# Substitutions in a nanobody designed against the ribonuclease VapC

The starting design, a 121-residue nanobody, had no reliably predicted position on its target, the bacterial ribonuclease VapC. All structures and binding outcomes here were computed, and none was tested by experiment.

Target sequence: MRRVFLDTNVLLCAALQPDPRSDAARALLARGGVISVQVLNEFTAVARRKLRRPWPEVGRALAAIRTLCPAPQPLTLAVHDAALGLAETLGYTIDDALILASALEAGCDTLLSQDLQDGQMIEGRLTIRNPFAAP

Starting nanobody: QVQLVESGGGLVQAGDSLRLSCAASGLTESIKAMGWFRQAPGREREFVASINWNNGTTYGTDSVKGRFAISRDNAKNTMYLQMNSLKPEDTAVYYCAALEFGPFPPFLLYWGQGTQVTVSS

Backbone model:
């Protein structure tokens, strides 16, 4: 069975209207997928600080996300150490590298993100795809 | 308007089985998932199991995996939780939940009233 990891920007598009990509993002989220605690933390930070959404709205969105994406991958020291290696080797920010490391740890073959390098293969087993890219 | 009514709770002994039902009315095509949560006295409500309403994929948390099975009957708009090999630690109020995608708010969770499950040793 194919395991797909959902990056924070996909969840923001799905949960925090209005966005022209929200219908596509919701379709992806409705299939379910793997997320991590890092994704939940980044979602919260962006929703609160950048998008200025009130706490009750953020809380409802997080509860809904966890209903479709249960058992988020924990943020462990092993994931952190792997992320440092990815950030150094591939030039990603530490926050992006944590997402990549979590997806690898979860055994995902695909990471859906609009902000990471579309088409890049990580460690020969995780492919980054931009689900909103023009054909 | 989505309404959820749980049934099937009760008092049982460790090792017994129970089957919970969640009868749903007012479901629309905007419903994307349903699930079971539970809350023991003095604790936070915790996720137990879910079913993706579009494709039928199920998930149960590690503490119930292999013992609990979530299923649905689309003709009756009813979700079930089959609970086998019950332990005293499973004692809680069990809540049915439904997740709707809407235009505003974009995510809406509906909750049932809850049904008590008590497992004595």
């Amino acid at each position: 069975m194919r395991r797909v990891f959902l990056d924070t920007n996909v969840l923001l598009c799905a949960a925090l209207q209005p966005d022209p990509r929200s219908d596509a993002a919701r379709a992806l989220l409705a299939r379910g997928g793997v997320i991590s605690v890092q994704v939940l933390n980044e979602f919260t930070a962006v929703a609160r600080r950048k998008l200025r959404r009130p706490w009750p709205e953020v809380g409802r969105a997080l509860a809904a996300i966890r209903t479709l994406c249960p058992a988020p991958q924990p943020l462990t020291l092993a994931v952190h150490d792997a992320a440092l290696g990815l950030a150094e080797t591939l030039g990603y920010t530490i926050d992006d590298a944590l997402i990549l490391a979590s997806a690898l740890e979860a055994g995902c073959d695909t990471l859906l993100s609009q902000d990471l390098q579309d088409g890049q293969m990580i460690e020969g087993r995780l492919t980054i795809r931009n689900p909103f890219a023009a054909p | 308007q989505v309404q959820l009514v749980e049934s099937g709770g009760g008092l049982v002994q460790a090792g017994d089985s129970l089957r919970l039902s969640c009868a749903a009315s007012g479901l629309t095509e905007s419903i994307k998932a349903m699930g079971w949560f539970r809350q023991a006295p003095g604790r936070e409500r915790e996720f137990v199991a879910s079913i993706n309403w579009n494709n039928g994929t199920t998930y149960g948390t590690d503490s119930v995996k292999g013992r609990f099975a979530i299923s649905r009957d689309n003709a009756k708009n009813t979700m079930y939780l089959q609970m086998n090999s019950l332990k005293p630690e499973d004692t809680a109020v069990y809540y049915c939940a439904a997740l709707e995608f809407g235009p505003f708010p974009p995510f809406l969770l509906y909750w049932g009233q809850g049904t008590q499950v008590t497992v004595s040793s």

Residues are numbered sequentially along each chain, not by an antibody scheme. Substitutions refer to the nanobody, and each variant was made from and compared with the current lead, initially the starting design.

(1) With F101Y and L109M, both in CDR3, the nanobody was predicted to bind more loosely. One substitution added a hydroxyl to an aromatic ring and the other introduced a more flexible hydrophobic chain. Neither design had a dependable pose, so contacts offered no explanation.

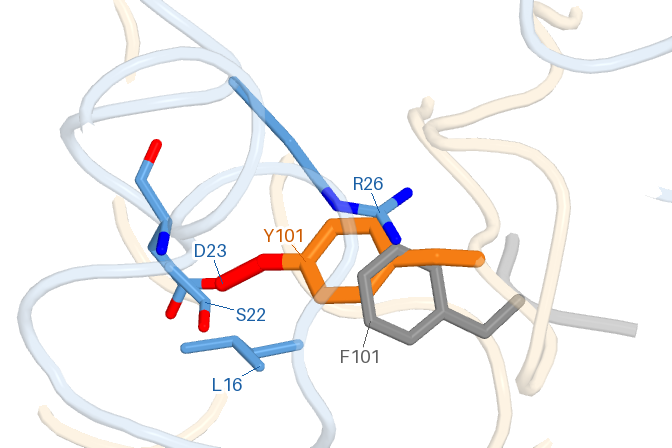
F101Y near target Leu16, Ser22, Asp23 and Arg26, with the old binder laid onto the new pose; in close-ups the old side chain is gray, the new one orange and target residues blue. The close-ups each come from a single predicted structure, whose polar contacts are dashed; the text counts only contacts that most of the models share.

(2) The variant carrying S50E and Y59L in CDR2 underperformed the current lead in predicted binding. It gained a negative charge and lost an aromatic ring, but its placement remained uncertain and the cause could not be traced.

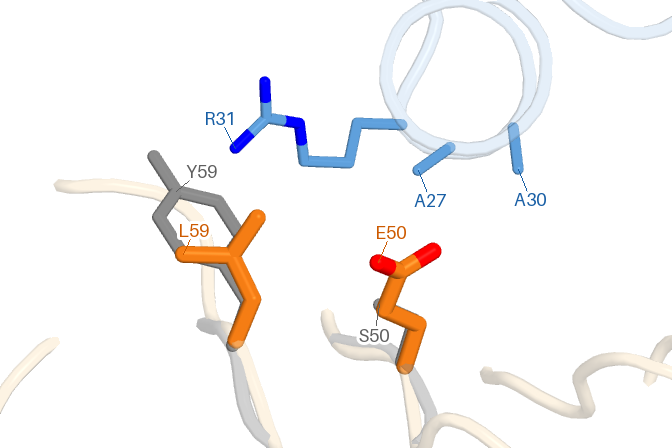
S50E and Y59L near target Ala27, Ala30 and Arg31, with the old binder laid onto the new pose.

(3) On this prediction, L99I and L108D in CDR3 made binding stronger. A well-defined pose emerged, with Ile99 resting against Ala64 and Thr67 of a target helix, small residues that suit a branched hydrophobic partner. Asp108 made no consistent contact. Neither substitution could be credited alone, and both were carried forward.

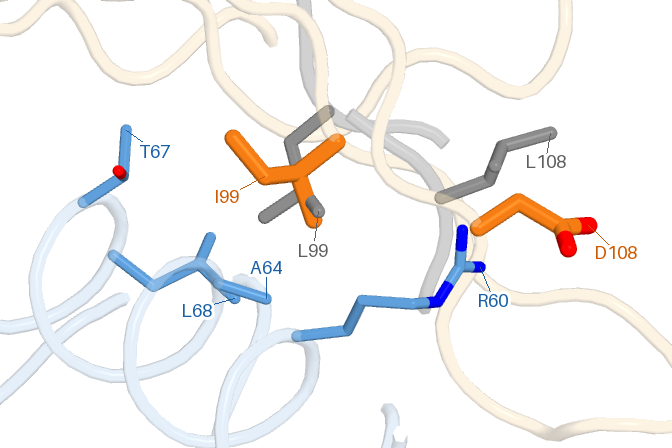
L99I and L108D with target Arg60, Ala64, Thr67 and Leu68.

(4) Taken together, Y59W and P103Q appeared to disfavor binding in the model. Trp59 covered the target's Pro70 and Ala71 as tyrosine had, so the larger ring found no new partner. In CDR3, Gln103 lost the proline's faint contact with target Arg26 and may have left the loop less rigid.

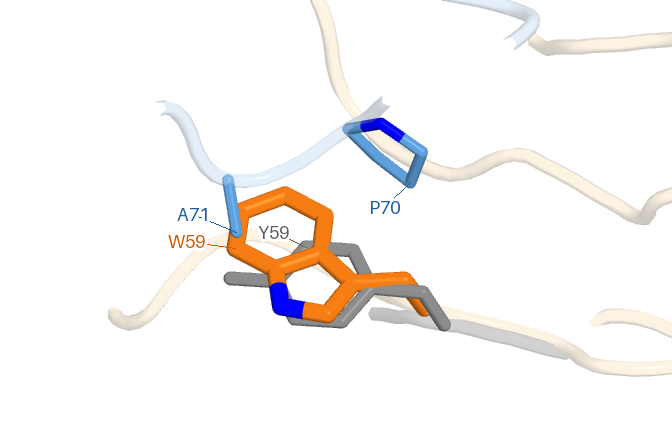
Y59W with target Pro70 and Ala71.

(5) With P103K and D108S, the nanobody was expected to bind far more loosely. Pro103 had only grazed target Arg26 and Asp108 had no steady partner, yet the pose became uncertain. Both substitutions made CDR3 more positive, which may have suited this arginine-bearing surface poorly.

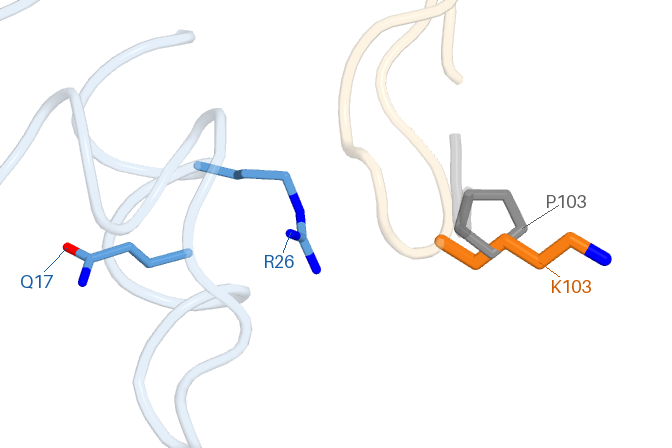
P103K near target Gln17 and Arg26.

(6) The variant carrying K32R in CDR1 and N54P in CDR2 roughly matched the current lead in predicted binding. Arg32 lay against target Ala30 as lysine had, consistent with their similar long, charged chains. Pro54 gave up only a marginal contact with the same alanine. The pair was not retained.

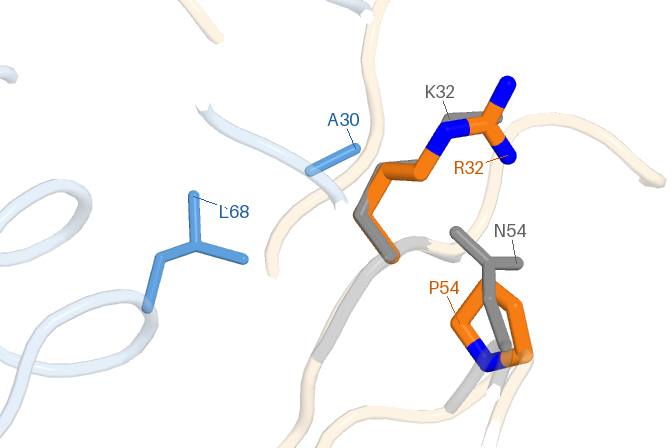
K32R and N54P with target Ala30 and Leu68.

(7) By the prediction, S50L and L109V weakened binding. Ser50 had hydrogen-bonded to the backbone of target Thr67, which a leucine side chain cannot do, and Leu50 merely brushed Ala30. The pose shifted, taking position 109 from target Arg60 to Leu68. The nanobody's Pro103 reached Gln17 and its Phe104 reached Arg53 and Glu57, but the Ala33–Leu68, Phe47–Pro70 and Asn52–Ala30 contacts (nanobody residue first) disappeared. Losing the serine's anchoring bond may have contributed.

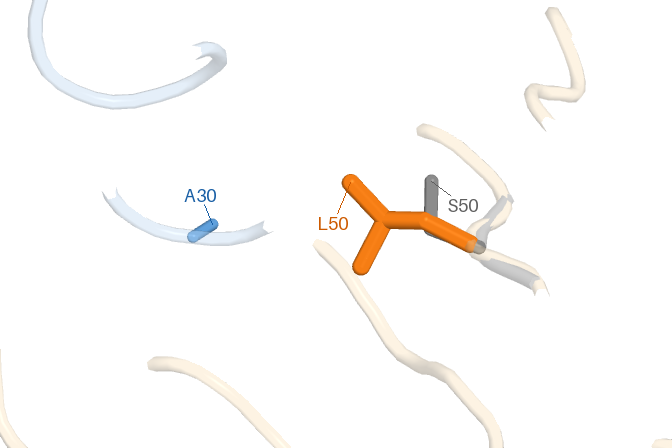
S50L near target Ala30, with the old binder laid onto the new pose.

(8) Taken on its own, P106V in CDR3 appeared to disfavor binding in the model. The proline had lightly touched target Ala15, whereas Val106 formed a hydrogen bond to Arg26 through its backbone. The contacts did not explain the decline, although the proline ring may have helped hold the loop's shape.

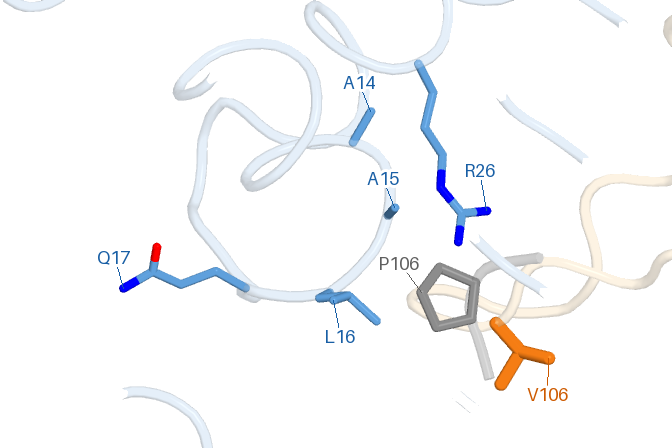
P106V with target Ala14, Ala15, Leu16, Gln17 and Arg26.

(9) With N52D and Y59N in CDR2, predicted binding was looser. Asn52 had hydrogen-bonded to the backbone of target Ala30, and Tyr59 had covered Pro70 and Ala71; the variant had no reliable pose. Aspartate lacks the amide that can donate to a backbone carbonyl, and asparagine offers little nonpolar surface, so either substitution could have been responsible.

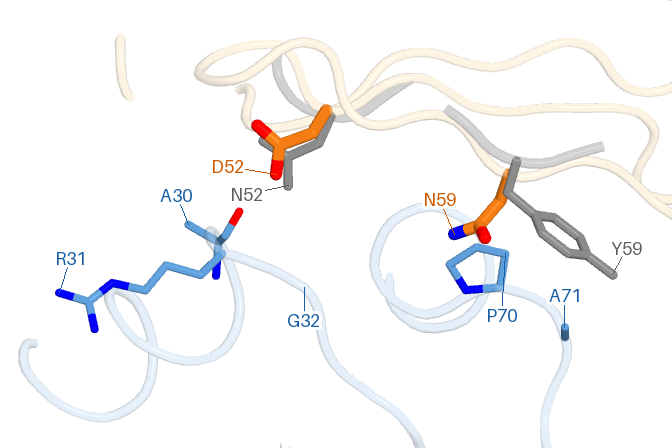
N52D and Y59N near target Ala30, Arg31, Pro70 and Ala71, with the variant laid onto the earlier design's pose.

(10) The variant carrying F101A and P106L fell far short of the current lead in predicted binding. Phe101 had nestled among target Arg26, Leu29, Ala30 and Leu68, a largely nonpolar patch that alanine is too small to fill. Pro106 had only skimmed Ala15. The pose became uncertain, plausibly through loss of the aromatic ring, though replacing this proline had already proved unfavorable.

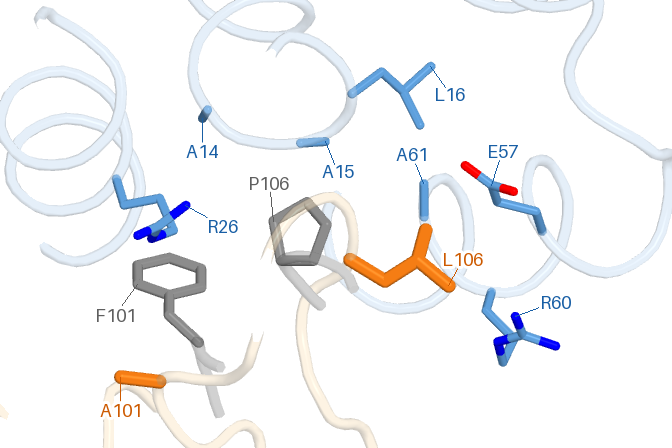
F101A and P106L near target Ala14, Ala15, Arg26, Glu57 and Arg60.

(11) On this prediction, I99V made binding much stronger. Although a methyl group smaller, Val99 kept the contacts with target Ala64 and Thr67 and added Leu68. The nanobody's Leu109 also settled against Ala63 and Ala64. The shorter side chain probably let CDR3 sit closer to the helix. This variant became the current lead.

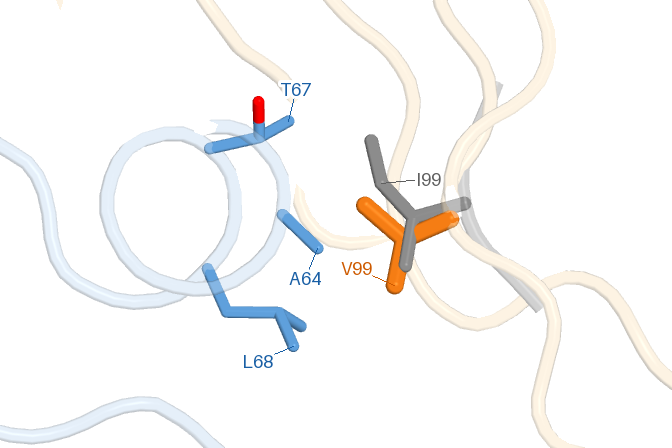
I99V with target Ala64, Thr67 and Leu68.

(12) In combination, N54V and L109I appeared to favor binding in the model. Val54 sat against target Ala30, which asparagine had scarcely reached, and Ile109 added Arg60 to the existing contacts with Ala63 and Ala64. Branched hydrophobic side chains plausibly suited the alanine methyl groups and the arginine's aliphatic stem. Both were kept, their separate contributions unresolved.

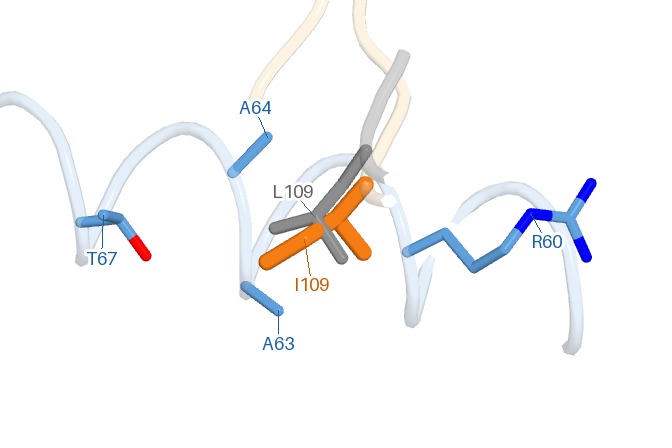
L109I with target Arg60, Ala63, Ala64 and Thr67.

(13) With P105R in CDR3, the nanobody was predicted to bind more loosely. Pro105 had leaned on target Glu57, and arginine, despite its complementary charge, found no lasting partner. The nanobody's Gly102 lost its backbone hydrogen bond to Arg26, while its Phe107 left Phe43 and gained Ala64. These changes suggested that the proline had been positioning its neighbors.

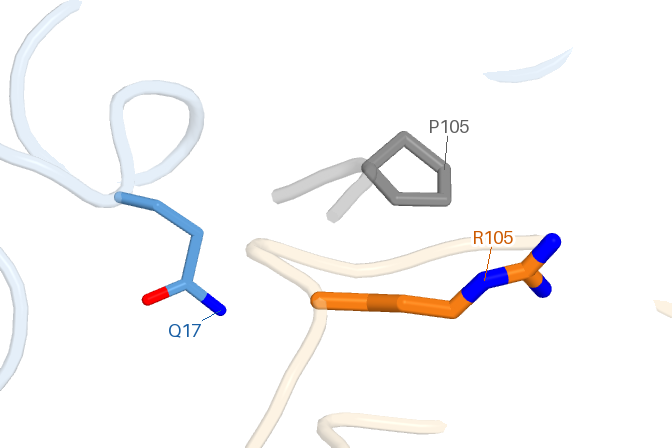
P105R near target Gln17, with the old binder laid onto the new pose.

(14) The variant carrying G35R in CDR1 and G102V in CDR3 greatly underperformed the current lead in predicted binding. Gly35 had just touched target Thr67, and the Gly102 backbone had bonded to Arg26. The variant could not be placed with confidence. Arginine may have crowded the helix, or valine may have resisted a backbone shape open to glycine.

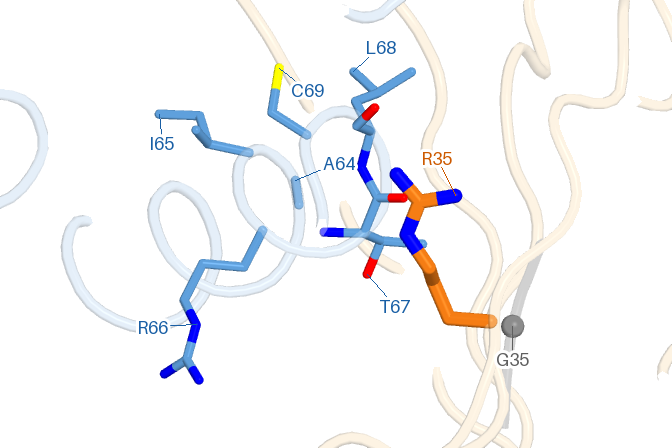
G35R near target Ala64, Arg66, Thr67 and Leu68, with the variant laid onto the earlier design's pose.

(15) By the prediction, P106Y and I109W made binding much weaker. Tyr106 lost the proline's contact with target Ala15. Trp109 retained Arg60, Ala63 and Ala64 and added a hydrogen bond to the Arg60 backbone, but the pose moved. The nanobody's Phe104 gained Phe43 and Ala15, including a backbone hydrogen bond to the latter, while the Phe47–Pro70, Ser50–Thr67 and Val99–Leu68 contacts were lost. The bulky rings may have displaced the nanobody from better anchors.

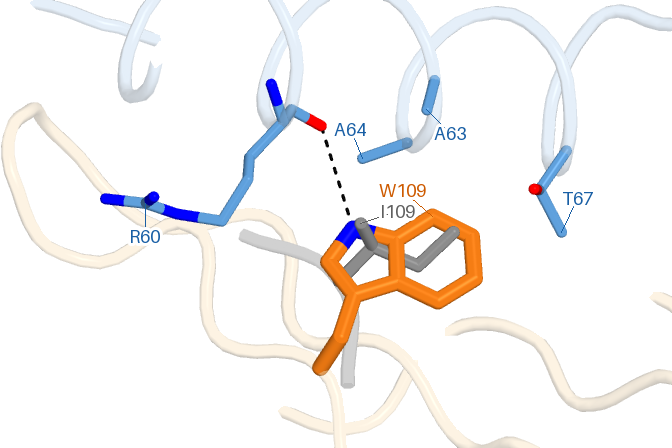
I109W with target Arg60, Ala63, Ala64 and Thr67.

(16) Taken together, V99L and D108Q appeared to disfavor binding strongly in the model. Leu99 touched the same target residues as valine: Ala64, Thr67 and Leu68. In the current lead Asp108 formed a salt bridge with target Arg60, whereas neutral Gln108 had no steady partner. The nanobody's Phe107 gained Ala64, but the Ser50–Thr67 hydrogen bond and the Pro105–Glu57 and Pro106–Ala15 contacts vanished. The lost charge, the extra bulk at 99, or both could have accounted for the decline.

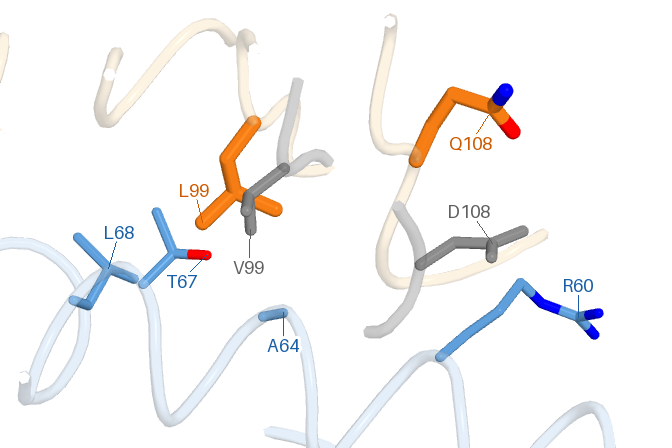
V99L and D108Q with target Arg60, Ala64, Thr67 and Leu68.

The best design was variant 12, which differed from the start by N54V, L99V, L108D and L109I. It had a confidently modelled interface and was predicted to bind far better than the starting design.

Final nanobody: QVQLVESGGGLVQAGDSLRLSCAASGLTESIKAMGWFRQAPGREREFVASINWVNGTTYGTDSVKGRFAISRDNAKNTMYLQMNSLKPEDTAVYYCAAVEFGPFPPFDIYWGQGTQVTVSS

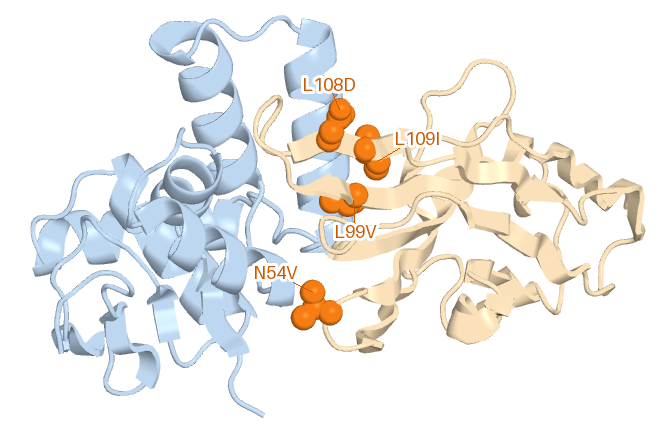
The final complex, with the target pale blue, the nanobody pale orange and side chains that differ from the start as orange spheres.

On this target, the predictions favored a close hydrophobic fit to alanine-rich helices, led by CDR3. Valine served best at 99, against target Ala64, Thr67 and Leu68, with Ile109 along Arg60, Ala63 and Ala64. Large aromatic residues filled the broader patches: Phe101 met target Arg26, Leu29, Ala30 and Leu68, and Phe107, which was never varied, met Ala14, Ala15, Leu29, Phe43, Ala61 and Ile65. Elsewhere, the nanobody's Lys32 and Val54 touched target Ala30, its Ala33 touched Leu68, and its Phe47 and Tyr59 covered Pro70.

The favored polar residues were an aspartate at 108, paired with target Arg60, and small neutral side chains at Ser50, Asn52 and Asn55, bonded to the backbone of target Thr67, Ala30 and Arg31, respectively. The Gly102 backbone bonded to target Arg26.

The predictions argued against replacing Pro105 or Pro106, or exceeding valine's size at 99. Less certainly, since these substitutions came in pairs, they also argued against replacing Pro103, enlarging Gly35, Ser50 or Gly102, shrinking Phe101, placing tryptophan at 109 and removing the charge at 108.